# Designing a minibinder for a GYD domain protein

How can a helical binder cover exposed hydrophobic side chains while also satisfying a nearby acidic group and backbone polar atoms? That is the problem posed by this site on a GYD domain protein from unclassified Betaproteobacteria.

Target sequence: MAKYLIVATYTADGMKGVLREGGSARRSTIADIVKNLDGSLEAFYFAFGVNDVYSIVDLPDNVTAAAMAMHISAAGMCRCDVTALLTPEEIDKSARTKMWFRPPGA

Starting binder, 93 residues: SRVERVLASLSGPKRAIAERAVDEYRSRLRSLLRRNAGRSEERIAALRLLAQQILDAFLQQVAENPDDEEAIEELAVKLSVKMTFLEGIFDSS

Predicted starting complex, target first:
């Protein structure tokens, strides 16, 4: 499982759709999509800046995250950007990773 | 002002579209502020903050797409819809 920041910007039609549906219903729809991809929705917030939605999802891998973003964008209601996230613990592991190659059995 | 600078960078129909969108937005915002004049300072400050964020986002996106009339038309519609959301938030009890 890996974490991803998904940032979306709605089209005018997409935003009108959210106005009719409501924010809670939209979150539930996204949560169901993520669950069907064997993931979980960690955070979901609307915003009034340049970007309209900020969400954090747990998904199995990069291919799954790209597929989610591509399918959401293809529906024509928004554009999505996906950023892979690293936990503080993963950064700790990276900082301890050796800078040179070890042969097997050495 | 930033509004005037961004609008002046547009030409022809693109400028007319953006000007009408901003004028409508400002008119709706004045009306919304008037309806909230008796509310707490914190509520009015939150309203003004969100309204400024919405307008700033519009101006930034227009400035990034100054030659794309279709994009500016879409941004004008989004500005209007975001004001509808704002009205819903601050007209509710």
């Amino acid at each position: 499982m890996a974490k991803y920041l998904i940032v979306a910007t709605y089209t005018a039609d997409g935003m009108k759709g959210v106005l009719r549906e409501g924010g809670s219903a939209r979150r539930s729809t996204i949560a169901d999509i993520v669950k069907n991809l064997d993931g979980s929705l960690e955070a979901f917030y609307f915003a009034f800046g340049v970007n309209d939605v900020y969400s954090i999802v747990d998904l199995p891998d990069n291919v799954t995250a790209a597929a989610m973003a591509m399918h959401i964008s293809a529906a024509g209601m928004c554009r999505c950007d996906v950023t892979a996230l690293l936990t503080p613990e993963e950064i700790d592991k990276s900082a301890r990773t050796k800078m040179w190659f070890r042969p097997p059995g050495a | 002002s930033r509004v005037e600078r961004v609008l002046a960078s547009l030409s022809g129909p693109k400028r007319a579209i953006a000007e009408r969108a901003v004028d409508e937005y400002r008119s709706r915002l004045r009306s919304l502020l008037r309806r909230n004049a008796g509310r707490s300072e914190e509520r009015i400050a939150a309203l003004r903050l969100l309204a400024q964020q919405i307008l700033d986002a519009f101006l930034q996106q227009v400035a990034e797409n100054p030659d794309d009339e279709e994009a500016i038309e879409e941004l004008a519609v989004k500005l209007s819809v975001k004001m509808t959301f704002l009205e819903g938030i601050f007209d509710s009890s």

The target presents A12, M15 and L19 on a helix, F48, G49 and V50 on a loop, and Y10 and D52 on strands. The binder's helix 3 lies against the loop, while its helix 4 reaches all three regions.

All structures and outcomes here are computed, not measured. Each mutant is built on the best design so far and compared with it, and only improvements are carried forward.

## Q61R

Problem: True or false: Q61R would outperform the starting binder.

Solution: True, the prediction favors it. Glutamine on helix 3 only packs against the target's V50. The longer arginine also hydrogen-bonds to that residue's backbone, and binder E74 gains a backbone hydrogen bond to target A12. Either may help, and Q61R is kept.

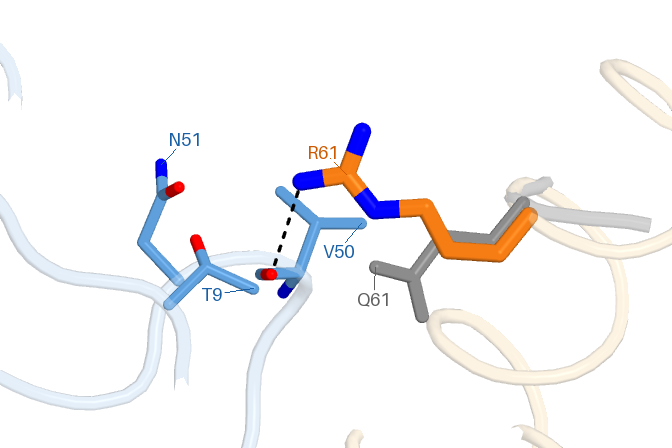
Q61R beside target T9, V50 and N51, with the old side chain gray, the new one orange and target residues blue. Only one of the repeated predictions is pictured each time, with dashes for its possible hydrogen bonds; the text goes by what most predictions agree on, which may be fewer bonds.

## R61L

Problem: Where does R61L stand relative to the best design so far?

Solution: They are about level in predicted binding. Leucine still touches the target's V50, but both newly gained hydrogen bonds disappear. Those bonds seem dispensable, perhaps because hydrophobic packing compensates. Arginine stays.

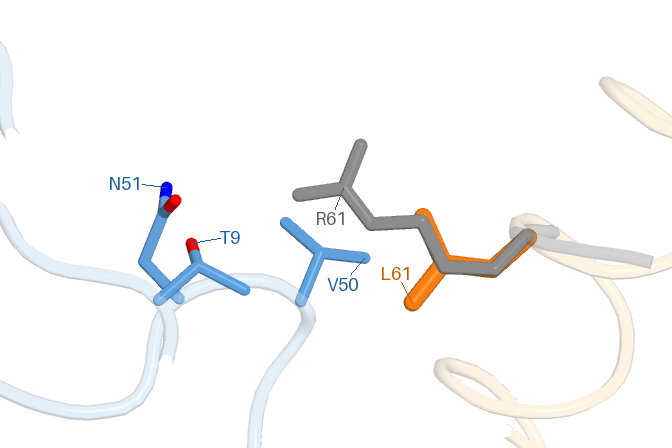
R61L beside target T9, V50 and N51.

## K78W

Problem: Does K78W leave binding intact?

Solution: No, predicted binding is greatly impaired. This helix 4 lysine forms a salt bridge with target D52 and a hydrogen bond to the Y10 backbone. Tryptophan touches target M15 and hydrogen-bonds to D52, but loses both original links. Binder R61 and K82 also lose backbone bonds, though K82 finds another. The polar spot probably needs a slender, charged side chain.

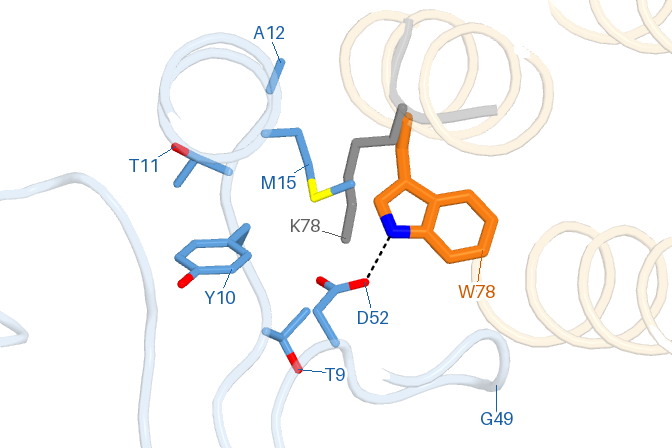
K78W with target Y10, M15 and D52.

## L50I/I54V/A57V

Problem: How would binding shift with L50I/I54V/A57V?

Solution: It is expected to weaken. These helix 3 positions still touch the target's F48–V50 loop, but binder Q60 loses V50, and K78 loses T11 and A12. The new beta-branched side chains may seat the helix differently, though no single mutation can be blamed.

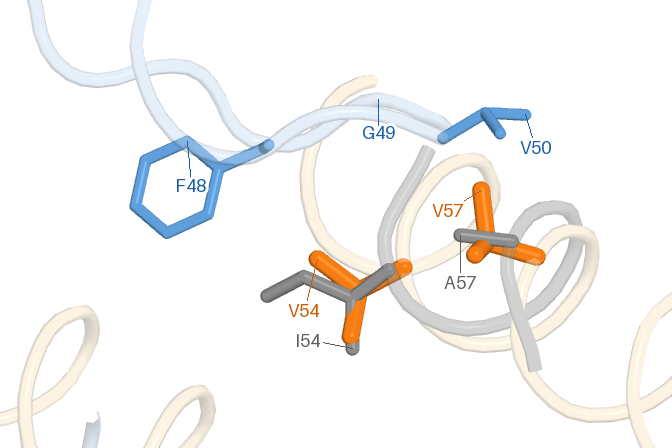
A57V and I54V against target F48, G49 and V50.

## E74H/F85H/L86W

Problem: Explain what E74H/F85H/L86W does to binding.

Solution: It severely impairs predicted binding, and no reliable bound arrangement emerges. On helix 4, E74 previously met target T11 and A12, F85 covered M15, V18, L19 and F48, and L86 grazed F48. A polar histidine on that hydrophobic patch is one possible cause, and tryptophan's bulk is another.

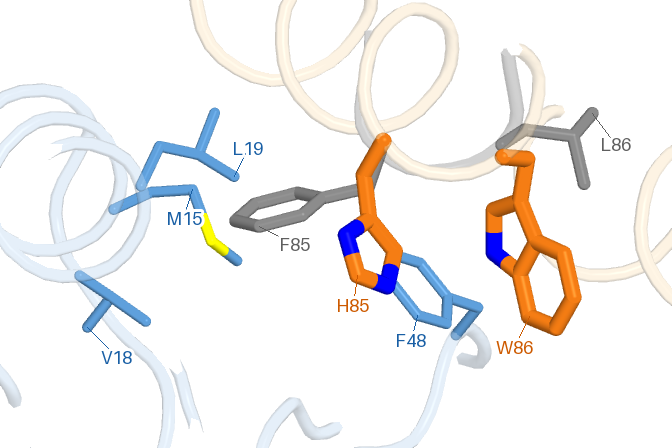
F85H and L86W with target M15, V18, L19 and F48.

## I89V

Problem: Can I89V be regarded as beneficial?

Solution: No, it is predicted to be detrimental. Isoleucine on helix 4 rests against the target's F48. Valine, one carbon smaller, makes no lasting contact, suggesting that reach matters here.

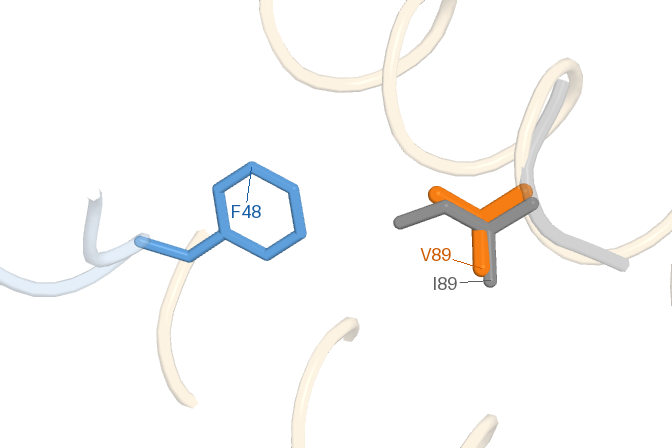
I89V near target F48.

## Q53W/I54M/K78I

Problem: True or false: Q53W/I54M/K78I would outperform the best design so far.

Solution: False, it falls far behind in the prediction. On helix 3, methionine keeps contact with target F48, while tryptophan only brushes it. Isoleucine at 78 still touches target T11 and A12 but cannot bond to Y10 or D52. That loss echoes K78W, although it is not isolated here.

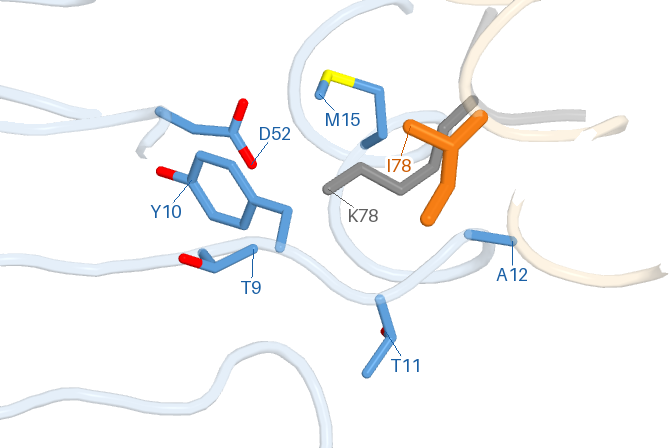
K78I with target Y10, T11, A12 and D52.

## L50Y/A57N/F85Y

Problem: Where does L50Y/A57N/F85Y stand?

Solution: It is predicted to trail badly, and its placement is uncertain. The original residues pack against the target's loop, with F85 also covering the helix. Each replacement adds bulk and a polar group, which may be costly to bury against nonpolar surfaces.

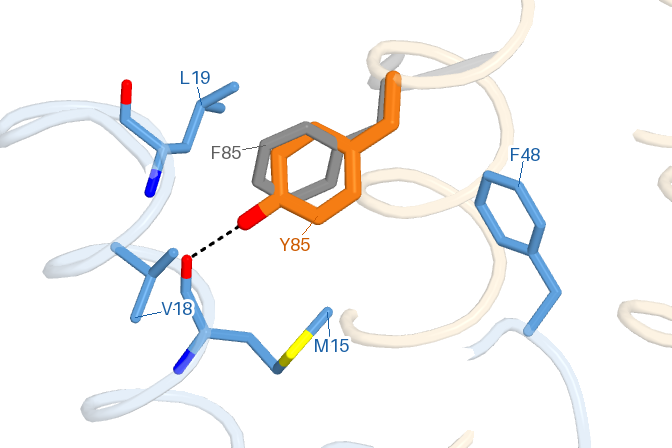
F85Y with target M15, V18, L19 and F48.

## L50I/R61P/K78I

Problem: Does L50I/R61P/K78I leave binding intact?

Solution: No, modelled binding is much poorer, with no dependable complex. Proline could distort helix 3 beside target V50, and isoleucine at 78 removes a charge partner of target D52. Neither effect can be separated from the change at 50, next to target F48.

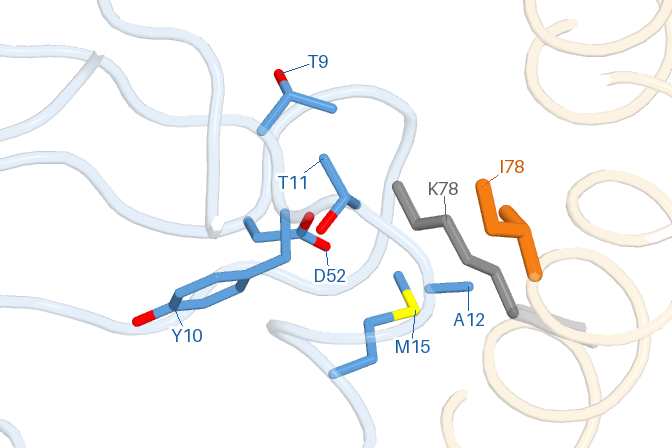
K78I with target Y10, T11, A12 and D52.

## E74D

Problem: How would binding shift with E74D?

Solution: It is expected to stay about the same. The shorter aspartate still touches target A12 but gives up its backbone hydrogen bond and the T11 contact. These appear to contribute little.

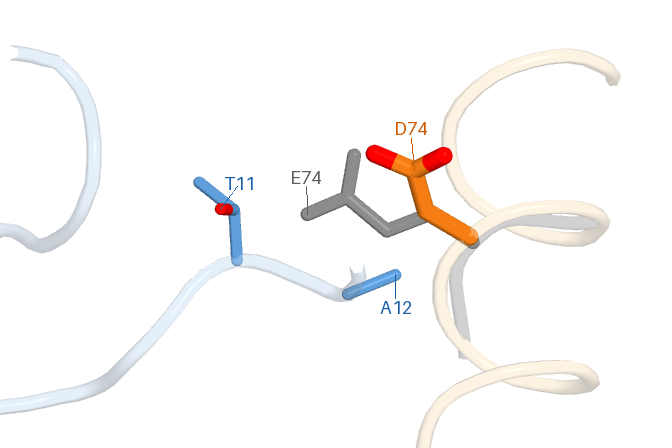
E74D beside target T11 and A12.

## L50G/R61L/F85L

Problem: Explain what L50G/R61L/F85L does to binding.

Solution: It leaves predicted binding roughly unchanged. Glycine scarcely reaches target F48, L61 packs on V50 without a hydrogen bond, and L85 retains only L19 of phenylalanine's partners. The contacts do not explain why these losses cost so little. The mutant is not kept.

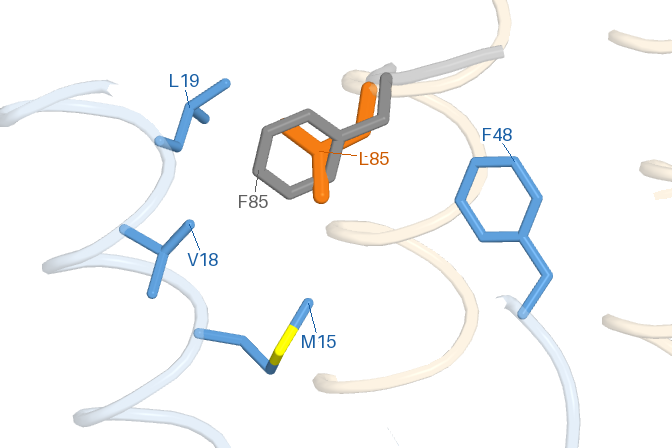
F85L with target M15, V18, L19 and F48.

## I54F

Problem: Can I54F be regarded as beneficial?

Solution: No, the prediction shows a large loss. Phenylalanine still meets target F48, and binder R61 gains a hydrogen bond to T9. However, binder K78 loses T11 and A12, and K82 loses M15. The larger ring may push helix 4 out of position.

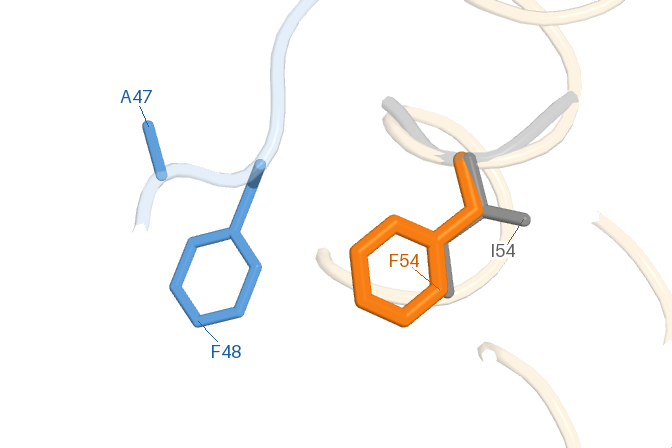
I54F beside target A47 and F48.

## R20A/R34E/A57G

Problem: True or false: R20A/R34E/A57G would outperform the best design so far.

Solution: False, the two are predicted to roughly tie. Positions 20 and 34, on helix 2, have no persistent target contact before or after. Glycine at 57 loosens packing on target G49 and V50, while binder R61 gains a hydrogen bond to T9, possibly compensating.

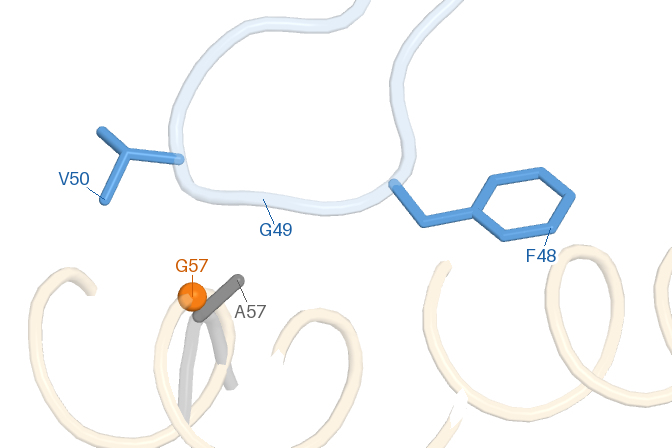
A57G against target F48, G49 and V50.

## L29R/R61L/F85L

Problem: Where does L29R/R61L/F85L stand?

Solution: It comes out ahead in predicted binding, and all three mutations are kept. L61 packs on target V50, L85 on L19 and F48, and binder K82 moves from M15 to F48. Position 29, on helix 2, makes no stable target contact with either side chain.

The same two leucines only tied when combined with L50G. Retaining L50 or an indirect effect of R29 could make the difference, but the contacts cannot settle which.

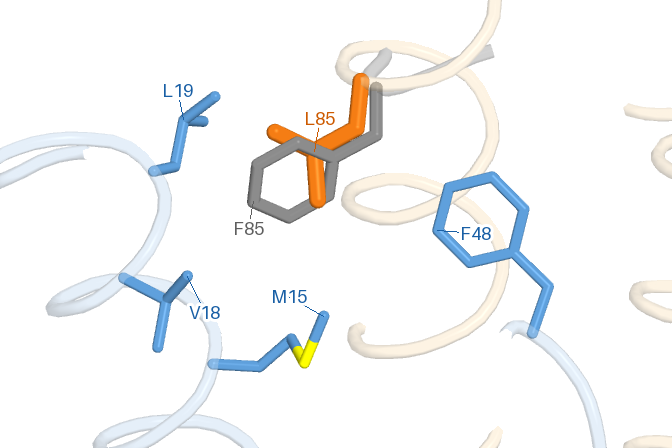
F85L with target M15, V18, L19 and F48.

## S9R/N36Q/E74D

Problem: Does S9R/N36Q/E74D leave binding intact?

Solution: Yes, predicted binding is essentially untouched. Positions 9 and 36, on helices 1 and 2, remain outside the interface. E74 now only skims target T11 and A12, and aspartate's packing on A12 brings no evident gain.

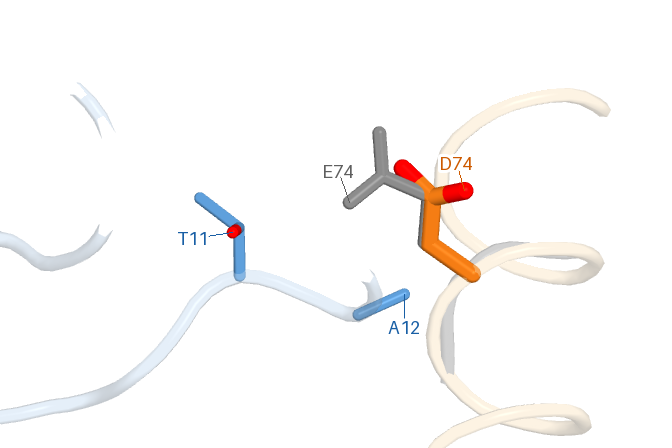
E74D beside target T11 and A12.

## E74D

Problem: How would binding shift with E74D alone, now that the binder carries R29, L61 and L85?

Solution: Little shift is predicted. Aspartate again replaces glutamate's glancing contact with packing on target A12. Either acid seems acceptable at this edge.

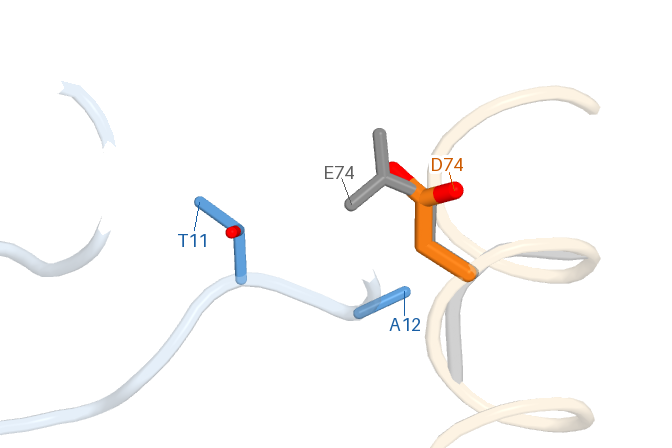
E74D near target T11 and A12.

## I54A

Problem: Explain what I54A does to binding.

Solution: It leaves modelled binding about the same. Alanine still touches target F48, although binder I89 no longer does. Binder K78 and K82 gain contact with M15, and K82 hydrogen-bonds to the F48 backbone. These adjustments may offset the loss. Position 54 seems to tolerate shrinking to alanine better than growing to phenylalanine, although the two were tested in different backgrounds.

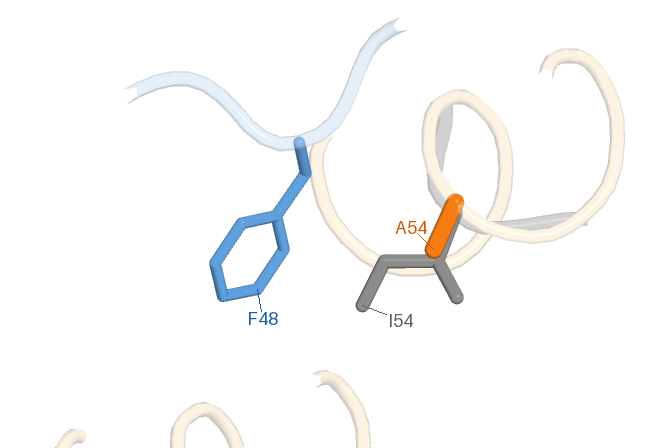
I54A beside target F48.

## R34E

Problem: Can R34E be regarded as beneficial?

Solution: No, it is predicted to be inconsequential. Neither side chain holds a contact with the target, which is probably why reversing this helix 2 charge matters little.

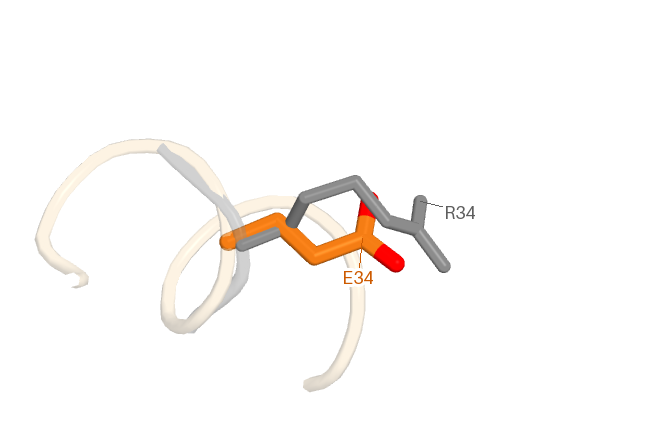
R34E, with no target residue close enough to be drawn.

## The final design

The best design overall carries L29R/Q61L/F85L relative to the start. It is predicted to bind better than the starting binder, and its interface is modelled with confidence.

Final sequence: SRVERVLASLSGPKRAIAERAVDEYRSRRRSLLRRNAGRSEERIAALRLLAQQILDAFLQLVAENPDDEEAIEELAVKLSVKMTLLEGIFDSS

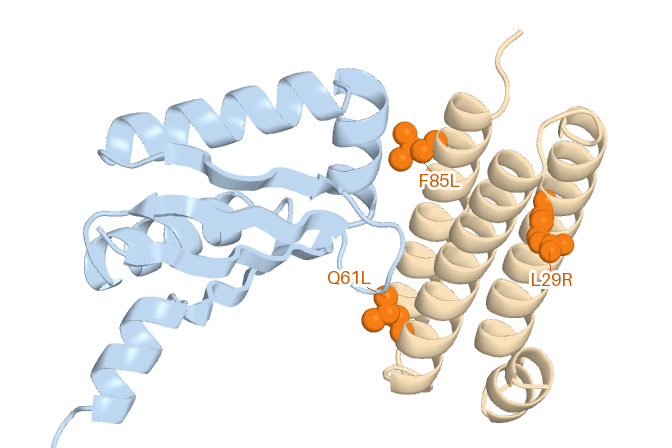
The final complex, with the target pale blue, the binder pale orange and side chains that differ from the start as orange spheres.

## What this target wants

The predictions favor a pair of binder lysines, K78 and K82, that form salt bridges with target D52 and hydrogen-bond to the backbone at Y10 and G49. Every mutant replacing K78 fares far worse, while K82 is untested.

Around this polar center, the predictions favor aliphatic packing. Binder L50, I54, L85, L86 and I89 surround target F48, with position 89 apparently needing isoleucine's reach. Binder V81, T84 and L85 cover target L19, V81 also meets M15, and V77 meets A12. Against target V50, a small residue at 57 and leucine or arginine at 61 are favored. Position 74 accepts either acid.

The predictions argue against losing the lysine at 78, putting phenylalanine at 54 or shortening 89 to valine. Polar groups on the hydrophobic patch and proline in helix 3 also look risky, though that evidence comes only from combined mutations.